Mutating a helical minibinder against a DUF2384 protein

The target is a DUF2384 domain-containing protein from Chitinophaga barathri: MKRKNTTEKQVLLQEFLFSPKALAGLQHLPLQKRIQFVQAGISKVHLTEIKQMLHFDYDLLSRLLLITNRSMHLKKENDLFSTSVSDRIMAILELYSFGYEVMGGHADFHEWMRQPNERILKNTPLQMIGTHPGLLAVREVLTNIRFGQL

The starting binder is: MLEEIERVLDELFEEYDALIRVIRRVEEMIERAGGGEAERLKRVLRKLLRRKAELDDIIDEWVWLKNAEERREAAARQ

Computed backbone of the complex, before any changes:
């Protein structure tokens, strides 16, 4: 494929944000395309859809993304978040994409994310995903669930 | 005008920040409390969280007003 415009127009981030089922497909998207989403910047409209789908509020997003509530509200619909913030958003999306697949349903996964977990020192997964090491720890627990059932 | 809208938003953001500080303190009190006191504090927390959601909605409305006024002023310059 030598035409970047055609590839970019055929796969849009919006396609993964309609439902947990659609989001589950994000992790299977080629790595280069996920990188392109981050480098292009995630928009305020996309973040609003993510917030609604993942059942986040602005306070939680502020803590996860390390930006102020003011900054998030003042973004206009088509304004783009920085590459750093977009990278964090993508990491969270990839985790939820995997979690929906592992748990077989979004309600079960959302509940699991709110419950203290012995494998992460009795923290909730939501408490952990605001840092890269914490996000990796939550992913490891999900991986053990999927492949170990232990 | 735009200046007045921005003043209202500044006040709303100040209220939001103050509310977050109260919420955080109540959460800390819940961690230290036992039994019935913890349960009463959780009821207070739920009320504070409802107010937080209300403020987010109000702020969104005033941001919409800000954006609409900016478009009106830009059009008037053209």

Every structure here is a computed model, and every binding outcome a prediction rather than a measurement.

What happens if the binder changes D to E at position 56 and D to W at position 60, both in its second helix?

Prediction: The effect is strongly negative. Both aspartates originally hydrogen-bond to the target's H73. The variant has no reliable bound model, so neither mutation can be singled out.

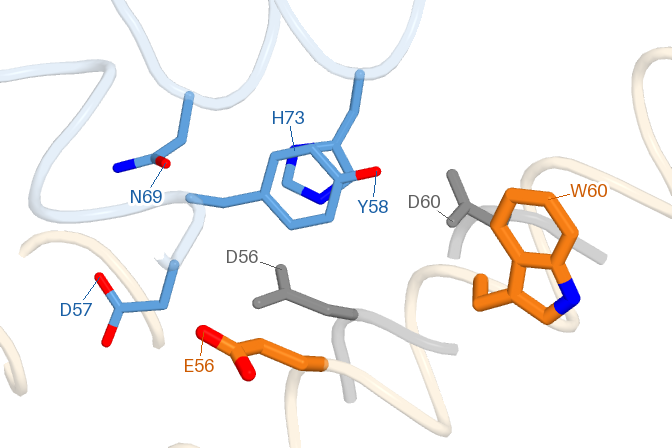
Mutations at 56 and 60 near target Y58 and H73, with old side chains gray, new ones orange and target residues blue. In every panel, a dashed line is a polar contact in that particular model; some don't hold up in repeat predictions, and the text doesn't count them.

What about D to W at position 60 with E to N at position 70?

Prediction: The effect is about neutral, and the starting design remains the current lead. The binder shifts, and W60 rests against the target's T48 and Q52, perhaps offsetting the lost bonds to target H73 and K76. Tryptophan can fit here, casting suspicion on E56 in the previous step.

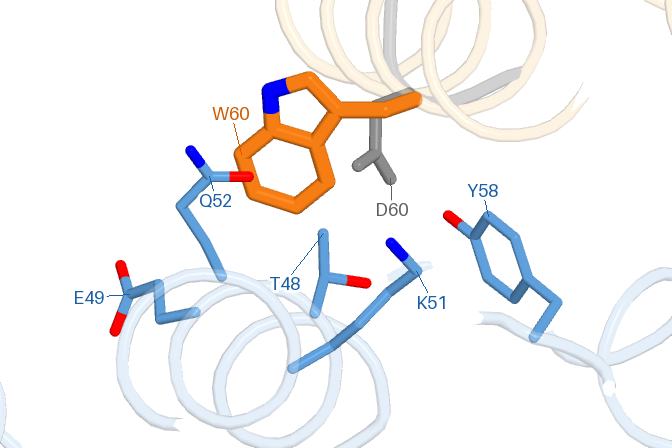
D to W at 60, overlaid on the new pose, near target T48 and Q52.

How does the second helix take I to T at position 59 and N to D at position 67?

Prediction: The pair is computed to be unfavorable. T59 still touches the target's H73, and D67 gains a salt bridge to target K76. However, the binder's K66 now sits near that same lysine, and repulsion may cancel the gain.

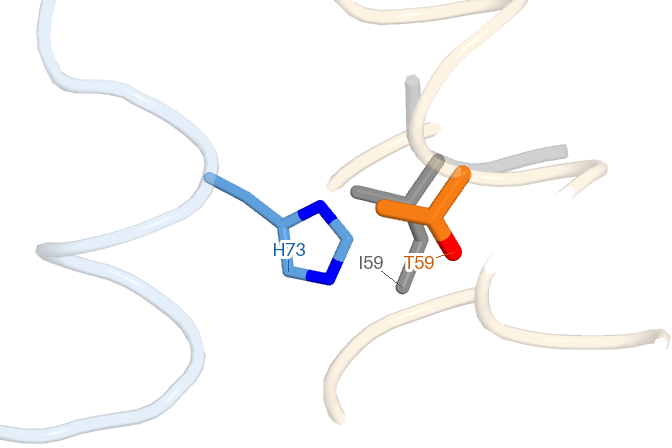
I to T at 59, beside target H73.

Suppose we change L to V at position 9, in the first helix, and D to E at position 60?

Prediction: The effect is negative. V9 loses a faint contact with the target's L74, while E60 keeps the bond to target H73 and reaches K44 and Y58. The binder's I20 leaves target D59, but the contacts do not clearly explain the decline.

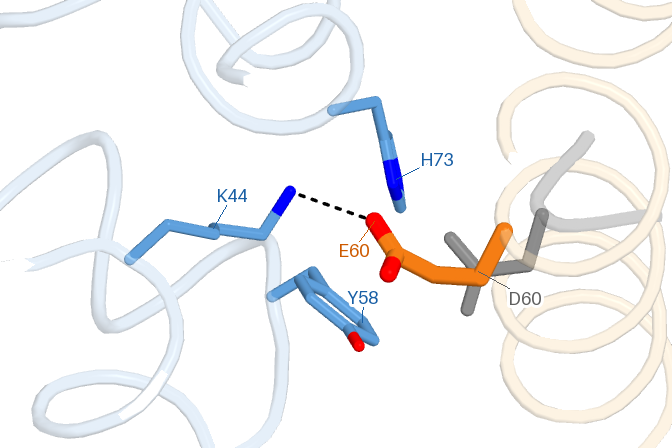
D to E at 60, with target K44, Y58 and H73.

What follows from I to Y at position 20 and K to N at position 52?

Prediction: The effect is strongly negative, with no dependable complex. Both original residues lie against the target's D59, and K52 forms salt bridges with it and with target D57. Neutral asparagine cannot balance those charges, a plausible cause.

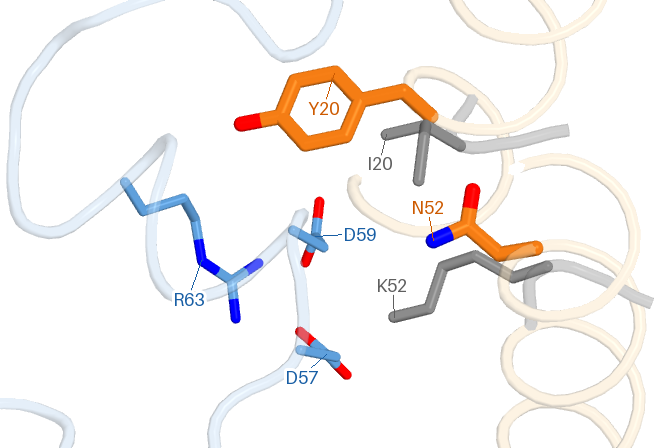
Mutations at 20 and 52, near target D57, D59 and R63.

And K to N at position 52 with D to F at position 60?

Prediction: This is computed to be highly unfavorable, and the binder's placement becomes uncertain. Phenylalanine cannot keep D60's hydrogen bond to the target's H73, but since tryptophan was tolerated there, losing the lysine seems the likelier cause.

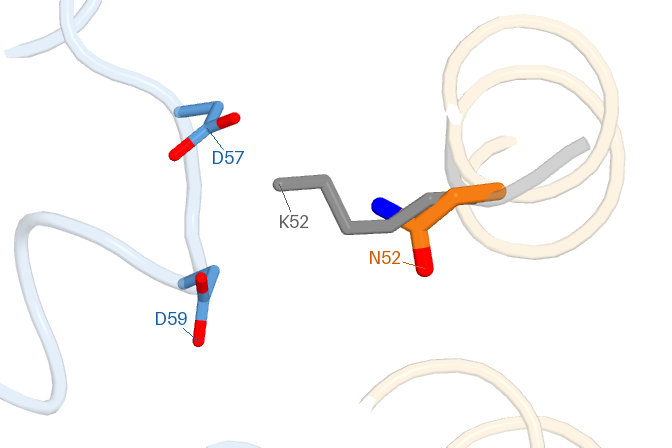
K to N at 52, overlaid on the earlier pose, beside target D57 and D59.

What do F to Q at position 13 and K to F at position 52 do?

Prediction: Their effect is sharply negative, leaving no trustworthy pose. F13, in the first helix, nestles against the target's R70, H73 and L74. The step removes both that ring and the charge at 52, and either could matter.

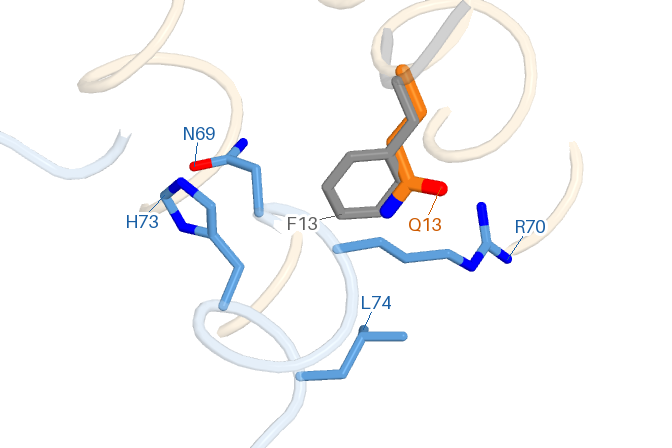
F to Q at 13, overlaid on the earlier pose, near target R70, H73 and L74.

What comes of F to Y at position 13 and N to G at position 67?

Prediction: The effect is positive, and this becomes the current lead. The binder repositions, moving the ring at 13 against the target's Y58, N69 and H73. G67 gives up asparagine's contact with target K76 and only grazes E77. Binder L9 and D10 now engage target H73, and binder Y16 hydrogen-bonds to the backbone of target Y58. The new seating probably explains the gain, though either mutation could cause it.

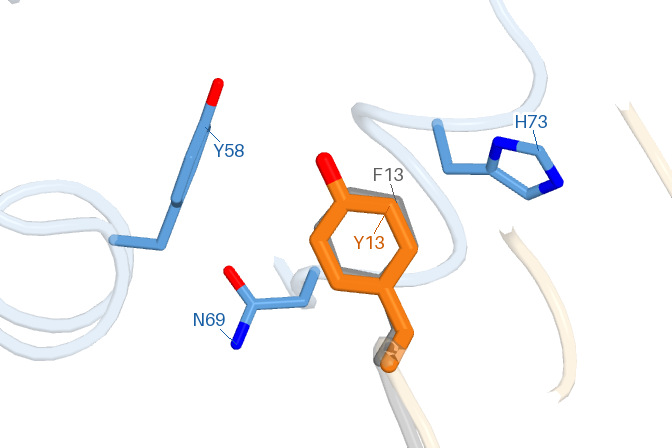
F to Y at 13, overlaid on the new pose, with target Y58, N69 and H73.

Building on that design, what about I to N at position 20 and K to V at position 52?

Prediction: The result is computed to be very unfavorable, with no settled pose. I20 still touches the target's D59 in the current lead, and K52 still pairs with target D57 and D59, so this acidic patch probably remains an anchor.

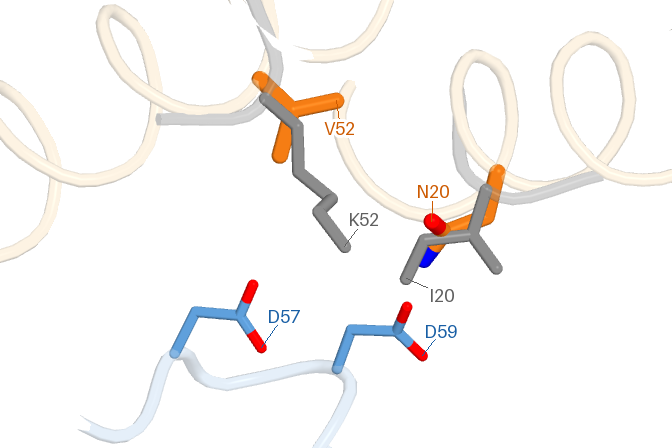
Mutations at 20 and 52, overlaid on the earlier pose, beside target D57 and D59.

How do Y to R at position 16 and D to N at position 56 fare?

Prediction: The effect is strongly negative, and no credible complex emerges. Y16 lies along the target's Y58 and D59, hydrogen-bonding to backbone there. D56 bonds to the backbone of target Y58 and forms a salt bridge with K51. Losing either the ring or the charge could undo this network.

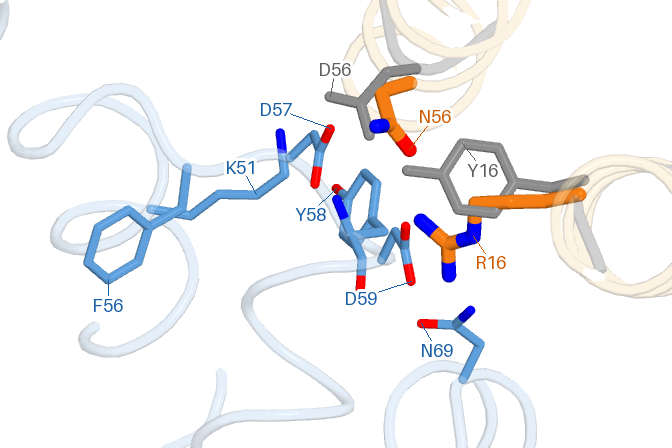
Mutations at 16 and 56, overlaid on the earlier pose, around target K51, Y58 and D59.

Within the first helix, what of E to D at position 6 and I to Y at position 20?

Prediction: These are computed to be highly unfavorable, with no reliable placement. E6 only brushes the target's H73, so the likelier problem is a bulky tyrosine crowding target D59.

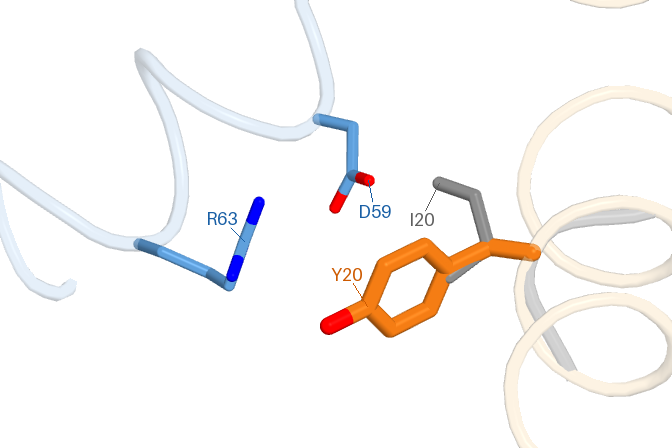
I to Y at 20, overlaid on the earlier pose, near target D59 and R63.

What if we change K to R at position 52 and D to E at position 60?

Prediction: The effect is strongly negative, and the pose is unresolved although both charges are preserved. In the current lead, K52 meets the target's aspartates, while D60 pairs with target K51 and hydrogen-bonds to Q52 and Y58. Length and shape apparently matter at one or both sites.

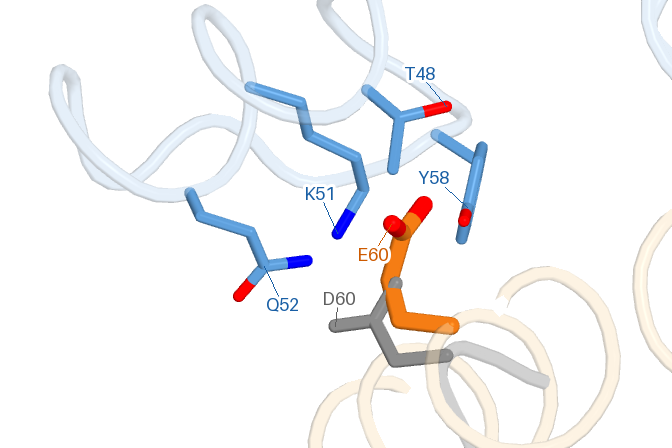
D to E at 60, overlaid on the earlier pose, with target K51, Q52 and Y58.

What results from Y to R at position 16 with K to Y at position 52?

Prediction: The step is computed to be very unfavorable, without a convincing complex. Arginine might seem suited to the target's D57 and D59, but it does not make up for removing both Y16's ring and K52's salt bridges.

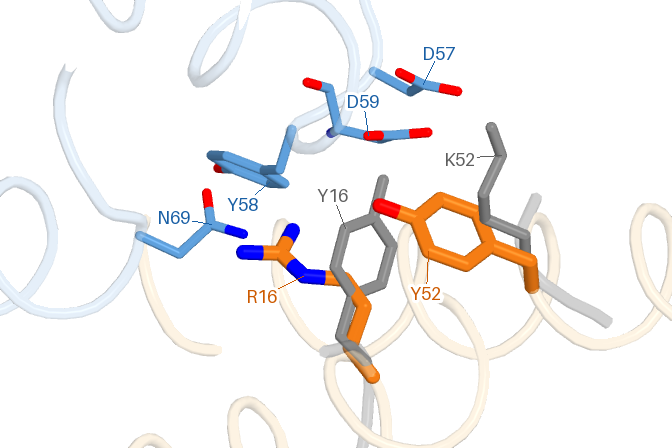
Mutations at 16 and 52, overlaid on the earlier pose, near target D57, Y58 and D59.

How about Y to F at position 13 and I to V at position 20?

Prediction: The effect is positive, and both mutations carry forward into the current lead. F13 keeps the contacts with the target's Y58, N69 and H73, so the new pose does not need the hydroxyl. The smaller V20 still touches target D59. These unchanged contacts leave the gain unexplained.

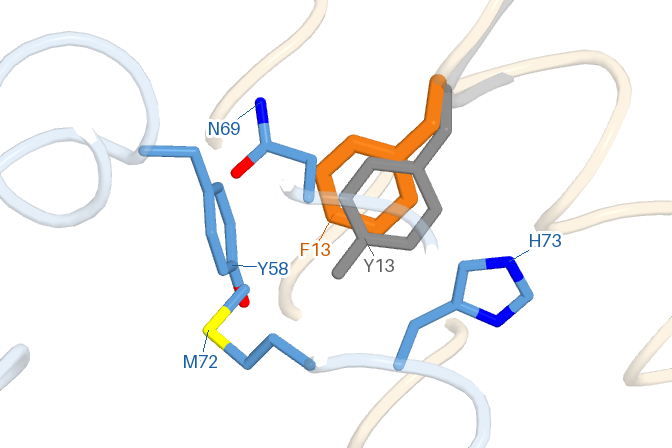
Y to F at 13, among target Y58, N69 and H73.

What happens with L to F at position 9 and D to N at position 60?

Prediction: The effect is strongly negative. F9 still meets the target's H73, but N60 turns the salt bridge to target K51 into a hydrogen bond and releases Q52. The binder's D10 also loses its salt bridge to target R70, so weaker charge pairing may be responsible.

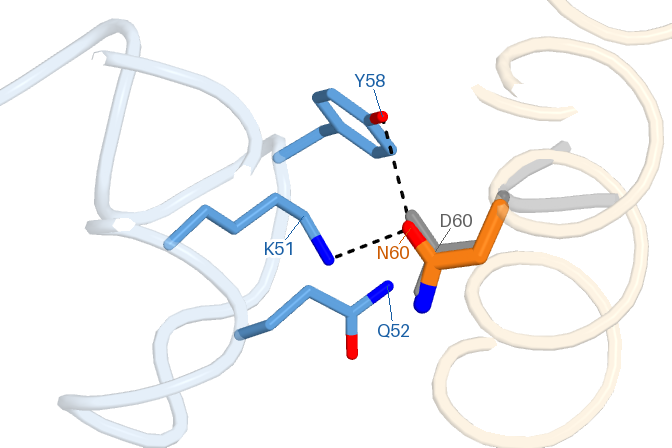
D to N at 60, with target K51, Q52 and Y58.

Where do I to M at position 59 and E to K at position 70 take us?

Prediction: The pair is computed to be highly unfavorable. M59 retains contact with the target's Y58. K70 touches target E77 but loses glutamate's hydrogen bond to that loop's backbone. Farther away, binder L9 and D10 lose their links to target H73 and R70, respectively.

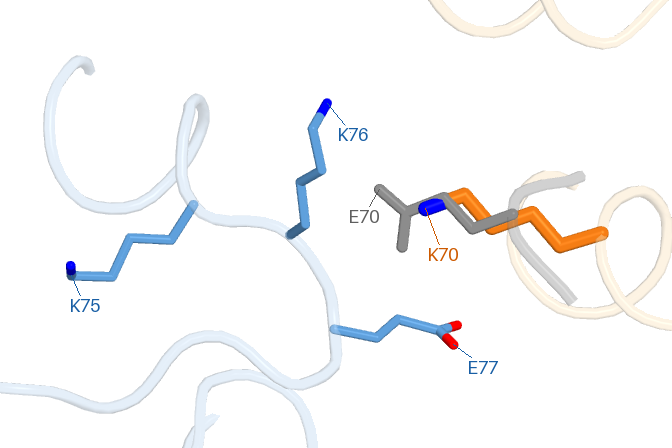
E to K at 70, beside target K75, K76 and E77.

And V to E at position 63 with E to K at position 70?

Prediction: The effect is strongly negative. Position 63 makes only glancing contacts either way, and K70 merely skims the target's K76. The binder's K66 loses its bond to the backbone of target K75. Lysine at 70, shared with the previous step, may suit this lysine-bearing loop poorly.

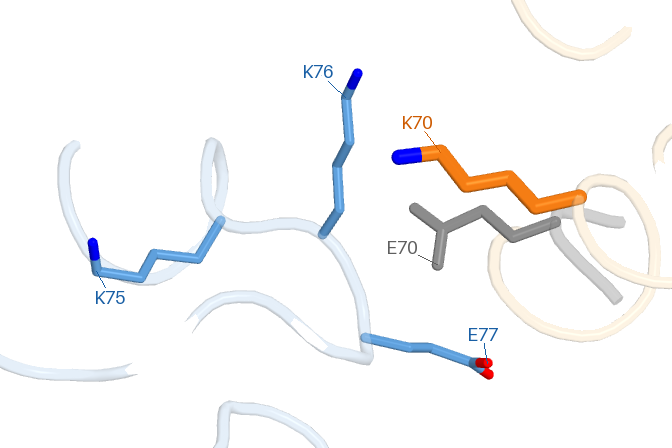
E to K at 70, near target K76 and E77.

What do we get from D to N at position 10 and D to P at position 60?

Prediction: The result is computed to be very unfavorable. N10 keeps only a hydrogen bond to the target's R70. Proline, which tends to disrupt helices, touches target H73 but abandons K51, Q52 and Y58. The binder shifts, returning F13 to its original neighbors, target R70 and L74.

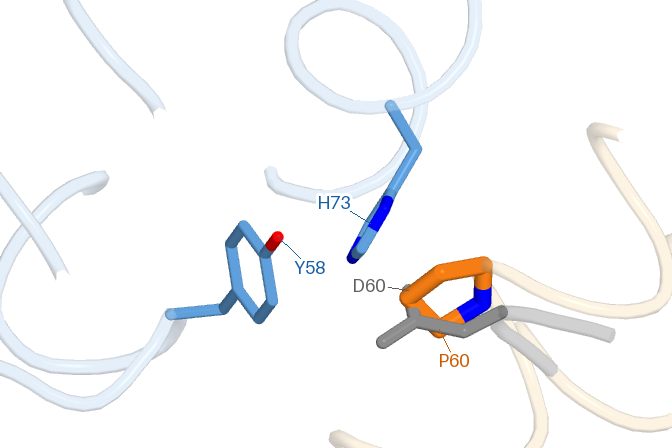
D to P at 60, overlaid on the new pose, near target Y58 and H73.

The best design, predicted to be far better than the start, differs from it only by I to V at position 20 and N to G at position 67: MLEEIERVLDELFEEYDALVRVIRRVEEMIERAGGGEAERLKRVLRKLLRRKAELDDIIDEWVWLKGAEERREAAARQ

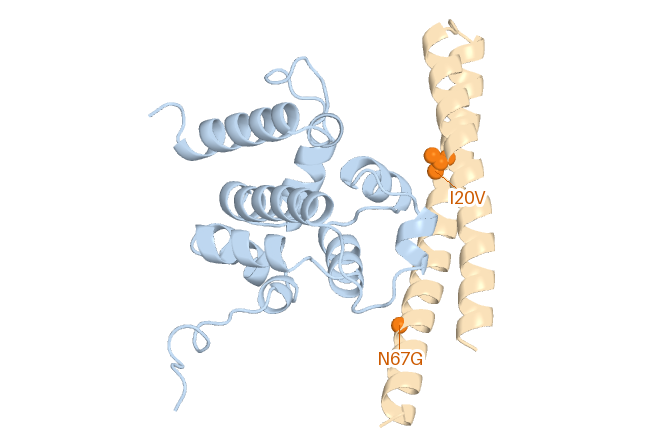
The final complex, with the target pale blue, the binder pale orange and the changed side chains as orange spheres.

What does this target want? Mutations came in pairs, so individual preferences are inferences. The predictions favor an aromatic ring at binder position 13 against the target's Y58, N69 and H73, tyrosine at 16 along target Y58 and D59, and a compact aliphatic residue at 20. They favor lysine at binder position 52 facing target D57 and D59, aspartates at 56 and 60 facing target K51, and aspartate at 10 facing target R70. Glycine at 67 accompanies the preferred pose.

The predictions argue against replacing the binder's K52, even with arginine, and against glutamine at 13, arginine at 16, tyrosine or asparagine at 20, proline at 60 and lysine at 70. Here, an added salt bridge or a conserved charge does not guarantee a better modeled fit.